The surface this antibody Fv covers on a Bacteroidota ferredoxin is built largely from two helices and nearby loops, with methionines set among polar and charged side chains. All structures and binding changes described here are computed, and none has been checked by experiment.

Target: MHLFLCNGGSCKAKGAEESTLRIRSLLSEKGISDRVHTTITLCNGRCNDGPVVISQPDGIWFKEITADACMAFVNSYIMNGETPESIRLYKYGDAVVNTAEIKVGKAQVKKTK

Starting design: VH: EVQLVESGGGLVQPKGSLKLSCAASGFTDKIPSMNWVRQAPGKGLEWVARILSSYIGGVTYYADSVKDRFTISRDDSQSMLYLQMNNLKTEDTAMYYCVRFPFKYWGQGTSVTVSS VL: DIQMTQSPASLSASVGETVTITCRASGNVYGFLAWFQQKQGKSPQLLVYNAKNLADGVPSRFSGSGSGTQYSLKINSLQPEDFGSYYCQHTYHDPLTFGGGTKLEIK

Numbering runs sequentially along each chain. Binder residues carry VH or VL, and all others belong to the target. At the start, VH Arg50, VH Leu52 and VH Tyr61 surround Met79, the tip of CDR-H2 reaches Met1 and Arg35, and the VL loops meet Lys30, Met71 and Asn75.

## Variant 1: The CDR-H2 tip

Q: VH Tyr55 makes a backbone hydrogen bond with Met1 and rests on Pro57 and Asp58, while VH Ile56 touches Met1, Val36 and Ile78. Is VH Tyr55His/Ile56Phe likely to improve, impair or maintain binding?

A: It is predicted to impair it severely. The model cannot place this variant reliably, so no contacts explain the loss, and neither replacement can be singled out.

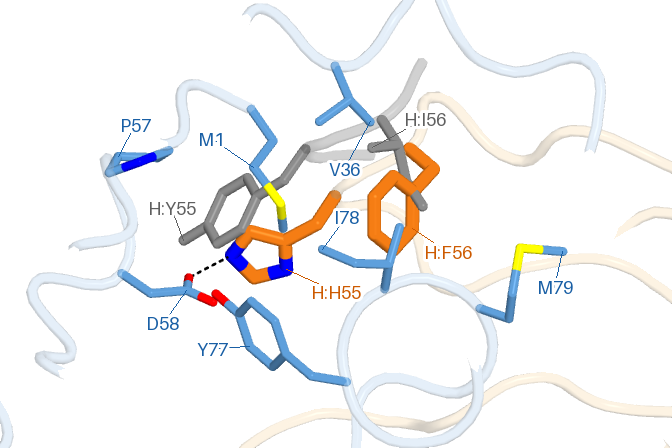
VH Tyr55His/Ile56Phe near Met1, Pro57, Asp58 and Ile78, with old side chains gray, new ones orange and target residues blue. The close-ups each come from a single predicted structure, whose polar contacts are dashed; only those that persist from model to model count as bonds in the text.

## Variant 2: CDR-H2 and CDR-L3

Q: VH Ile56 lies among hydrophobic residues, and the backbones of VH Gly57 and VL Thr91 hydrogen-bond to Arg35 and Asn75, respectively. Does VH Ile56Val/Gly57Asn with VL Thr91Ile do anything to binding?

A: Yes, it greatly weakens predicted binding. Again no dependable structure emerges, leaving the cause open. The starting design stays.

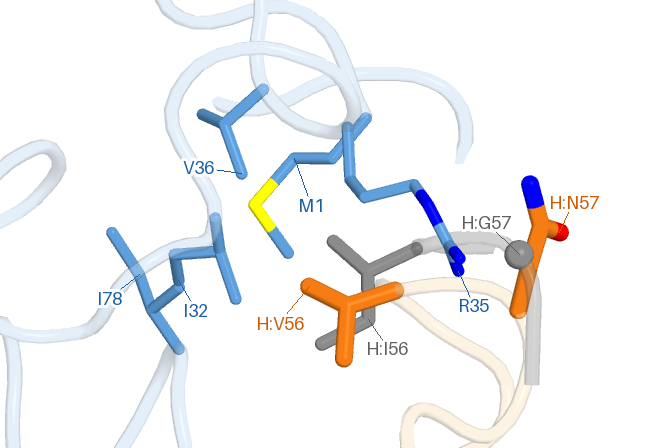
VH Ile56Val/Gly57Asn beside Met1, Arg35, Val36 and Ile78.

## Variant 3: Two rings

Q: VH Tyr55 covers Pro57 and Asp58, and VL His93 just grazes Glu29 and Lys30. Is VH Tyr55Ser with VL His93Asn an upgrade or a downgrade?

A: Neither, by prediction, and it is not kept. The serine loses the ring's packing but holds the backbone bond to Met1, while the asparagine hydrogen-bonds to Lys30. The effects may be small or may cancel.

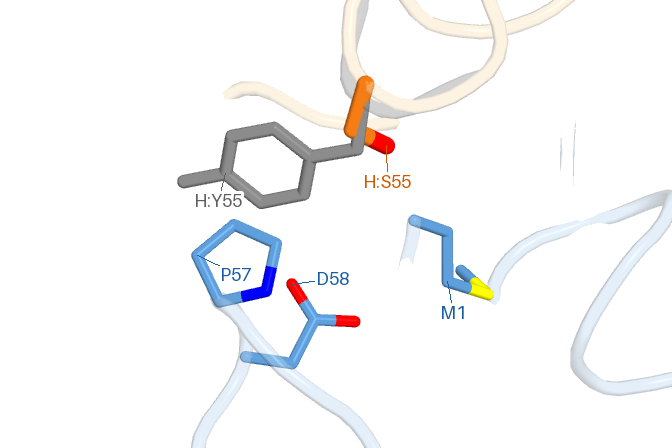
VH Tyr55Ser with Met1, Pro57 and Asp58.

## Variant 4: A loop glycine

Q: VH Gly57 meets Arg35 through a backbone hydrogen bond. What's the verdict on VH Gly57Ser?

A: Indifferent, with no real computed change. Packing against Arg35 replaces that bond, and VL Tyr92 gains a hydrogen bond to Glu29, apparently an even trade. Glycine stays.

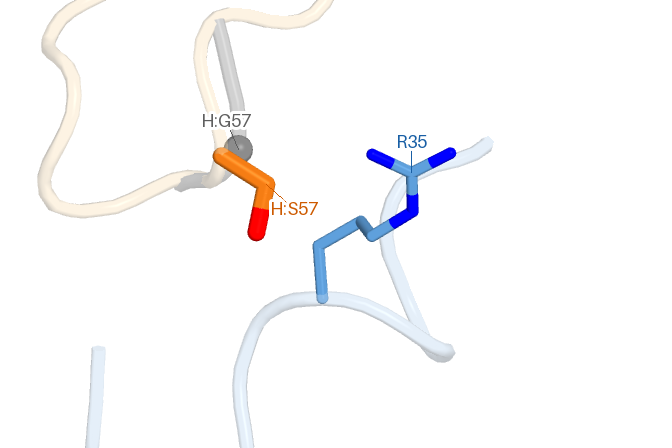
VH Gly57Ser next to Arg35.

## Variant 5: Size in CDR-H3

Q: VH Phe101 lies against Asn80 and Glu82. Should VH Phe101Ala improve, impair or maintain binding?

A: It is predicted to improve it, making this the best design so far. Alanine touches only Asn80, but VH Ser33 gains a hydrogen bond to the Met79 backbone, VH Arg50 presses against Met79, and VH Ile56 reaches Ile32. Removing a bulky ring from this polar patch probably lets neighboring loops settle closer.

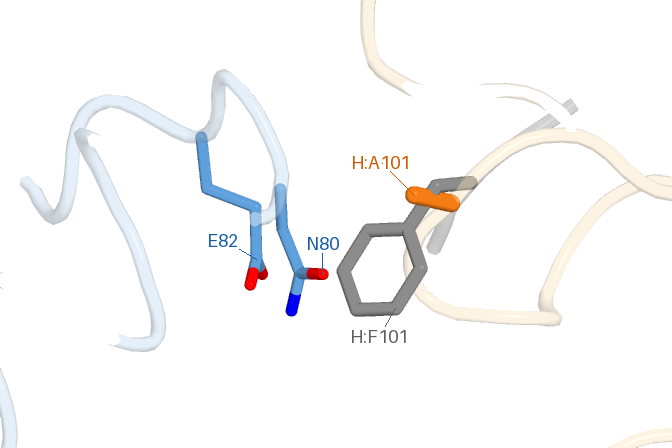
VH Phe101Ala facing Asn80 and Glu82.

## Variant 6: Two tyrosines

Q: VH Tyr55 leans on Pro57 and Asp58, and VL Tyr30 on Met71. Does VH Tyr55Ser with VL Tyr30His affect binding at all?

A: Not really: the pair is modelled as neutral and left behind. Serine preserves the Met1 backbone bond and histidine still touches Met71, suggesting neither tyrosine is essential. VH Ser33 gains contact with Asn80 as VH Ile56 loses Ile32.

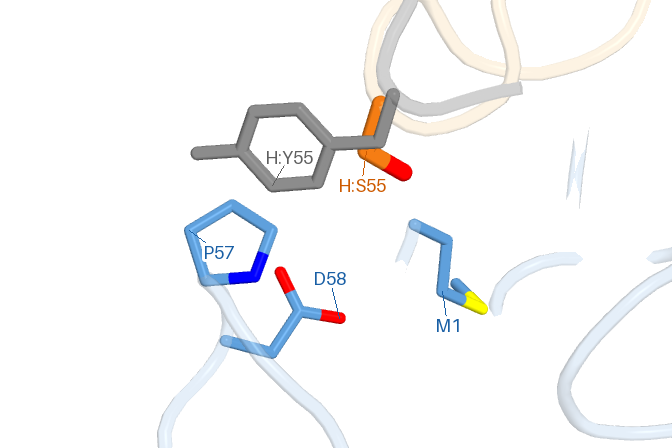
VH Tyr55Ser alongside Met1, Pro57 and Asp58.

## Variant 7: Smaller side chains in CDR-H2

Q: VH Tyr55 still covers Pro57 and Asp58, and VH Ile56 contacts Met1, Ile32, Arg35, Val36 and Ile78. Is VH Tyr55Ser/Ile56Val an upgrade or a downgrade?

A: A predicted upgrade, and both replacements carry forward. Serine keeps the Met1 bond and adds one to Asp58, while valine touches just Met1 and Ile78. A slimmer tip may fit more comfortably. Earlier variants containing this serine are neutral, which points to valine or the combination, though neither replacement is tested alone.

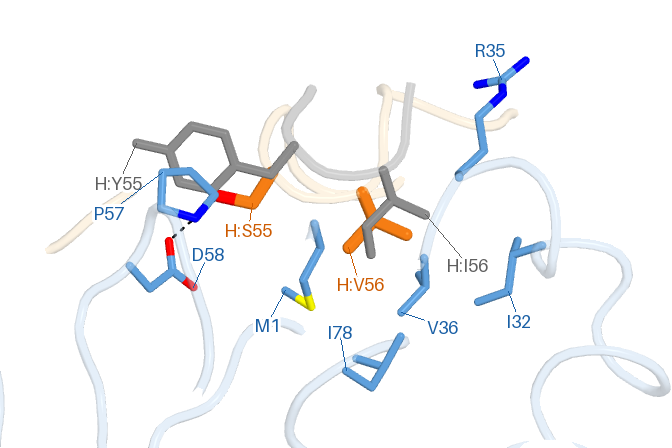
VH Tyr55Ser/Ile56Val among Met1, Arg35, Asp58 and Ile78.

## Variant 8: Beside Met79

Q: VH Leu52 sits against Met79. What's the verdict on VH Leu52Met?

A: Unfavorable, with weaker predicted binding, so leucine stays. Methionine still touches Met79, but VH Ser33 loses its bond to that residue's backbone and VH Val56 loses Ile78. The longer side chain may nudge its neighbors out of position.

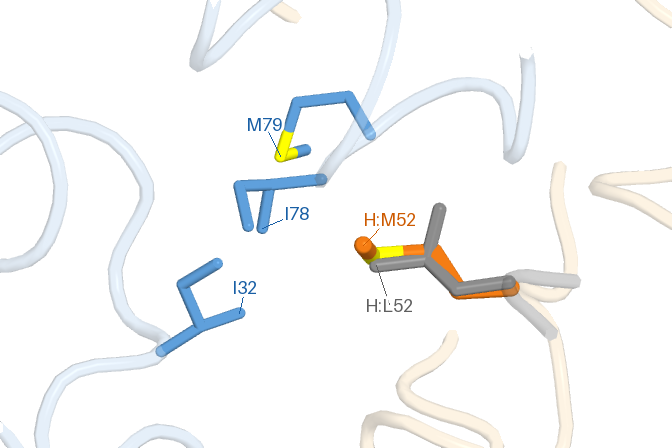
VH Leu52Met near Ile32, Ile78 and Met79.

## Variant 9: A CDR-H1 hydroxyl

Q: VH Ser33 hydrogen-bonds to the backbones of Met79 and Asn80 and nestles against the latter. Will VH Ser33Ala improve, impair or maintain binding?

A: It is expected to maintain it. The Met79 bond goes with the hydroxyl, but both Asn80 contacts survive. That bond may be worth little more than one to water. Serine is retained.

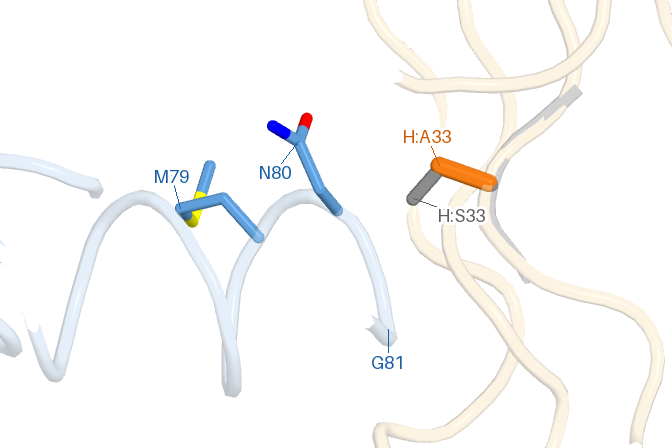
VH Ser33Ala with Met79, Asn80 and Gly81.

## Variant 10: A CDR-L1 hydroxyl

Q: VL Phe32 spans Met71, Ala72 and Asn75. Does VL Phe32Tyr do anything to binding?

A: Not really, by prediction, so it is not adopted here. Tyrosine hydrogen-bonds to the Ala72 backbone and still touches Met71 and Asn75. Possibly offsetting this, VL Thr91 loses its Asn75 bond and VL His93 its Lys30 contact.

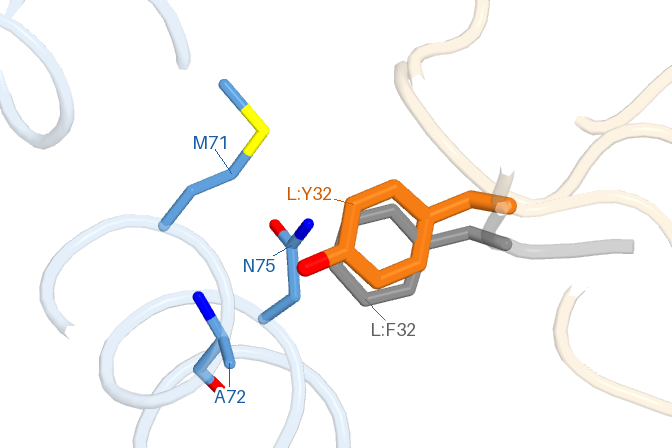
VL Phe32Tyr against Met71, Ala72 and Asn75.

## Variant 11: Both hydroxyls

Q: With VH Ser33 on Met79 and Asn80, and VL Phe32 on Met71, Ala72 and Asn75, is VH Ser33Ala plus VL Phe32Tyr an upgrade or a downgrade?

A: A sideways move in the model. The contact changes repeat those of the separate replacements, suggesting the sites act independently. The best design so far stands.

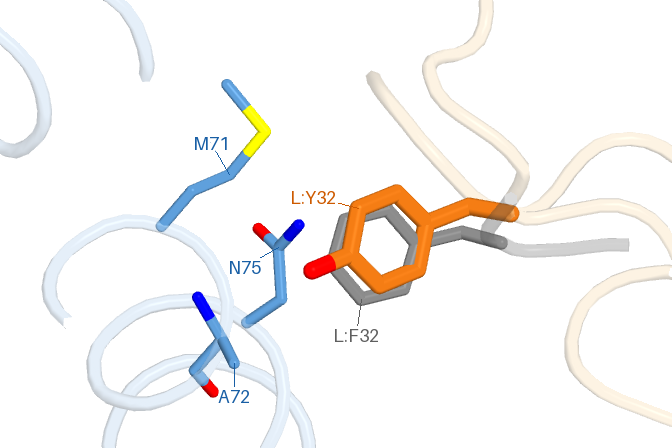
VL Phe32Tyr beside Met71, Ala72 and Asn75.

## Variant 12: Beside Met71

Q: VL Tyr30 rests on Met71. What's the verdict on VL Tyr30Ser?

A: Indifferent: predicted binding hardly moves, and tyrosine stays. Serine makes no lasting target contact. The bonds from VH Ser55 to Asp58 and VL Thr91 to Asn75 also vanish, as does the VL His93 contact with Lys30. The contacts do not explain why this costs so little.

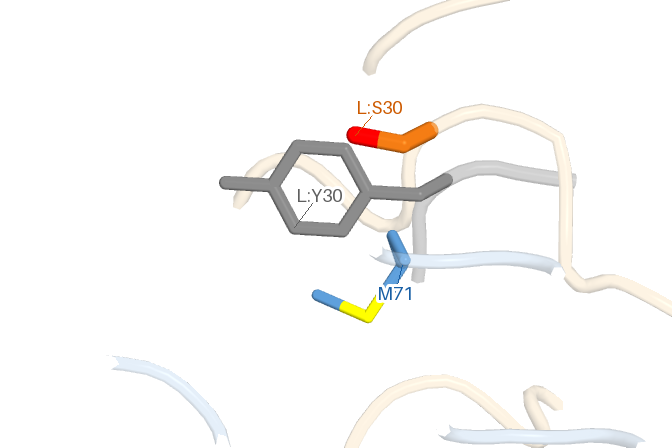
VL Tyr30Ser next to Met71.

## Variant 13: CDR-H3 and CDR-L1

Q: VH Ala101 touches Asn80, and VL Tyr30 touches Met71. Should VH Ala101Phe with VL Tyr30Leu improve, impair or maintain binding?

A: It is predicted to impair it sharply, and is discarded. Leucine keeps the Met71 contact and phenylalanine adds Glu82, but VH Ser33 loses its bonds to Met79 and Asn80, and VH Pro32 leaves Gly81. Given variant 5, the ring probably props CDR-H1 away from the target, though the leucine may contribute.

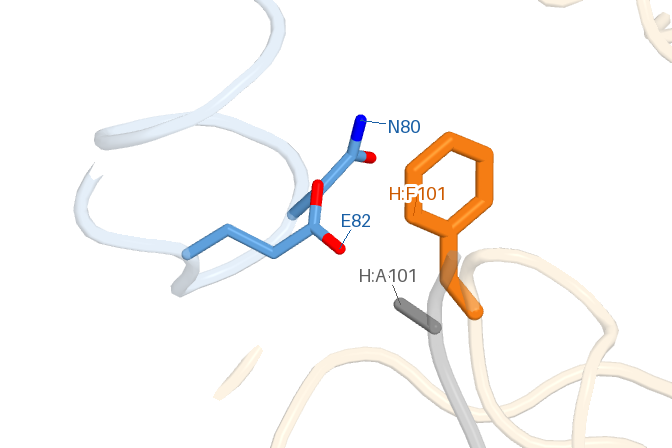
VH Ala101Phe facing Asn80 and Glu82.

## Variant 14: Two lysines and a tyrosine

Q: VH Ile31 and VH Ser53 have no persistent target contacts, while VL Phe32 lies on Met71, Ala72 and Asn75. Does VH Ile31Lys/Ser53Lys with VL Phe32Tyr change binding?

A: Yes, it strengthens predicted binding, and all three join the best design so far. VH Lys53 takes over a salt bridge to Asp58 from VH Lys30, hydrogen-bonds to the Tyr77 backbone and lies along Tyr77 and Gly81. VH Ser55 gains Pro57, while VH Pro32 loses Gly81. VL Tyr32 again bonds to Ala72 as VL Thr91 releases Asn75.

VH Lys53 is the likeliest contributor, since the tyrosine is neutral alone and VH Lys31 sits near the like-charged Lys91, but no variant isolates it.

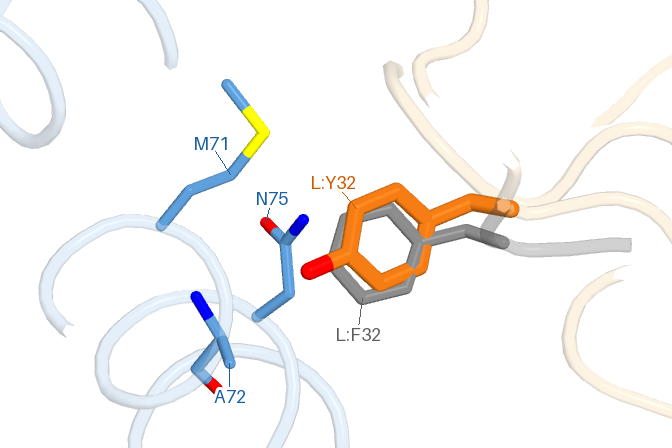
VL Phe32Tyr with Met71, Ala72 and Asn75.

## Variant 15: An amide in CDR-L3

Q: VL His93 now leans on Glu29 and Lys30. Is VL His93Asn an upgrade or a downgrade?

A: Neither, as computed, so histidine stays. Asparagine hydrogen-bonds to both residues, and it and VL Tyr92 pack against Glu29. These charged side chains are probably about as well served by water.

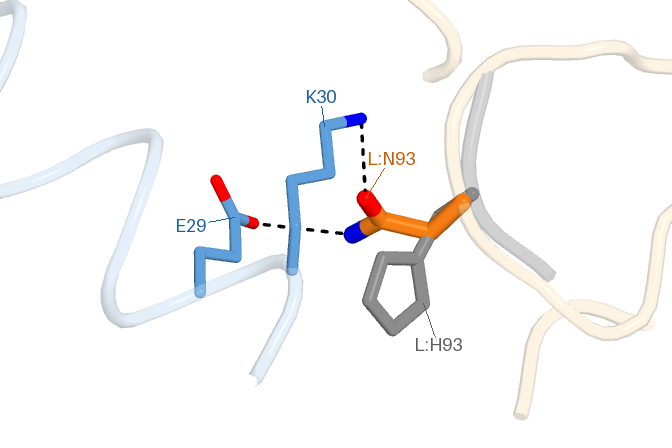
VL His93Asn near Glu29 and Lys30.

## Variant 16: Beside Arg35

Q: VH Gly57 still hydrogen-bonds to Arg35 through its backbone. What's the verdict on VH Gly57Ser in the altered loop?

A: Indifferent again, by prediction. Serine only brushes Arg35, suggesting the lost bond matters little. Glycine remains.

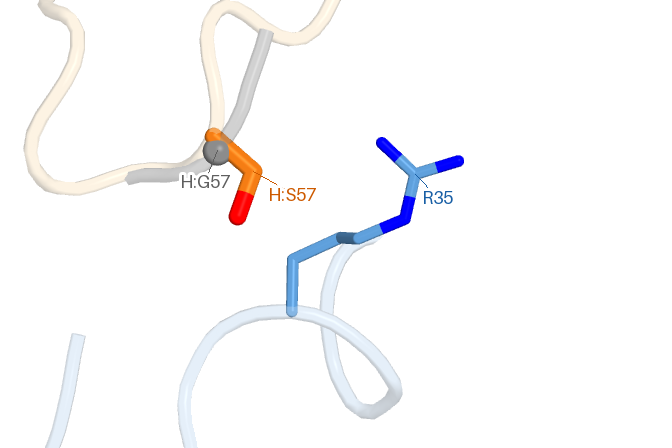
VH Gly57Ser beside Arg35.

## What this target wants

The best design overall is variant 14, predicted to bind far better than the start. It carries VH Ile31Lys/Ser53Lys/Tyr55Ser/Ile56Val/Phe101Ala and VL Phe32Tyr.

Final design: VH: EVQLVESGGGLVQPKGSLKLSCAASGFTDKKPSMNWVRQAPGKGLEWVARILKSSVGGVTYYADSVKDRFTISRDDSQSMLYLQMNNLKTEDTAMYYCVRAPFKYWGQGTSVTVSS VL: DIQMTQSPASLSASVGETVTITCRASGNVYGYLAWFQQKQGKSPQLLVYNAKNLADGVPSRFSGSGSGTQYSLKINSLQPEDFGSYYCQHTYHDPLTFGGGTKLEIK

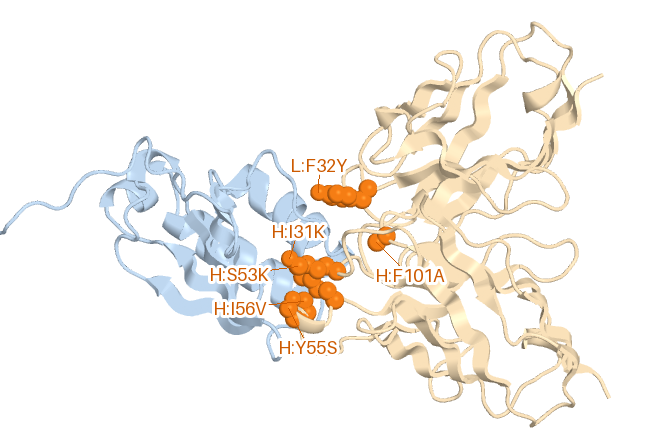
The final complex, with the target pale blue, the binder pale orange and side chains that differ from the start as orange spheres.

The predictions favor a close fit around Met79 and Asn80, held by VH Ser33, VH Arg50, VH Leu52 and VH Tyr61, with a small alanine at VH 101. They also favor a compact serine and valine at VH 55 and 56 against Met1 and, less certainly, a long, positive lysine at VH 53 reaching Asp58.

The contacts around Met71 and Lys30 appear more forgiving. VL 32 accepts phenylalanine or tyrosine, VL 30 can shrink to serine, and VL 93 takes histidine or asparagine. Extra hydrogen bonds there bring no predicted gain alone.

The predictions argue against phenylalanine at VH 101 and methionine at VH 52, both of which appear to disturb the fit at Met79. They also disfavor, as combinations, VH Tyr55His/Ile56Phe and VH Ile56Val/Gly57Asn with VL Thr91Ile.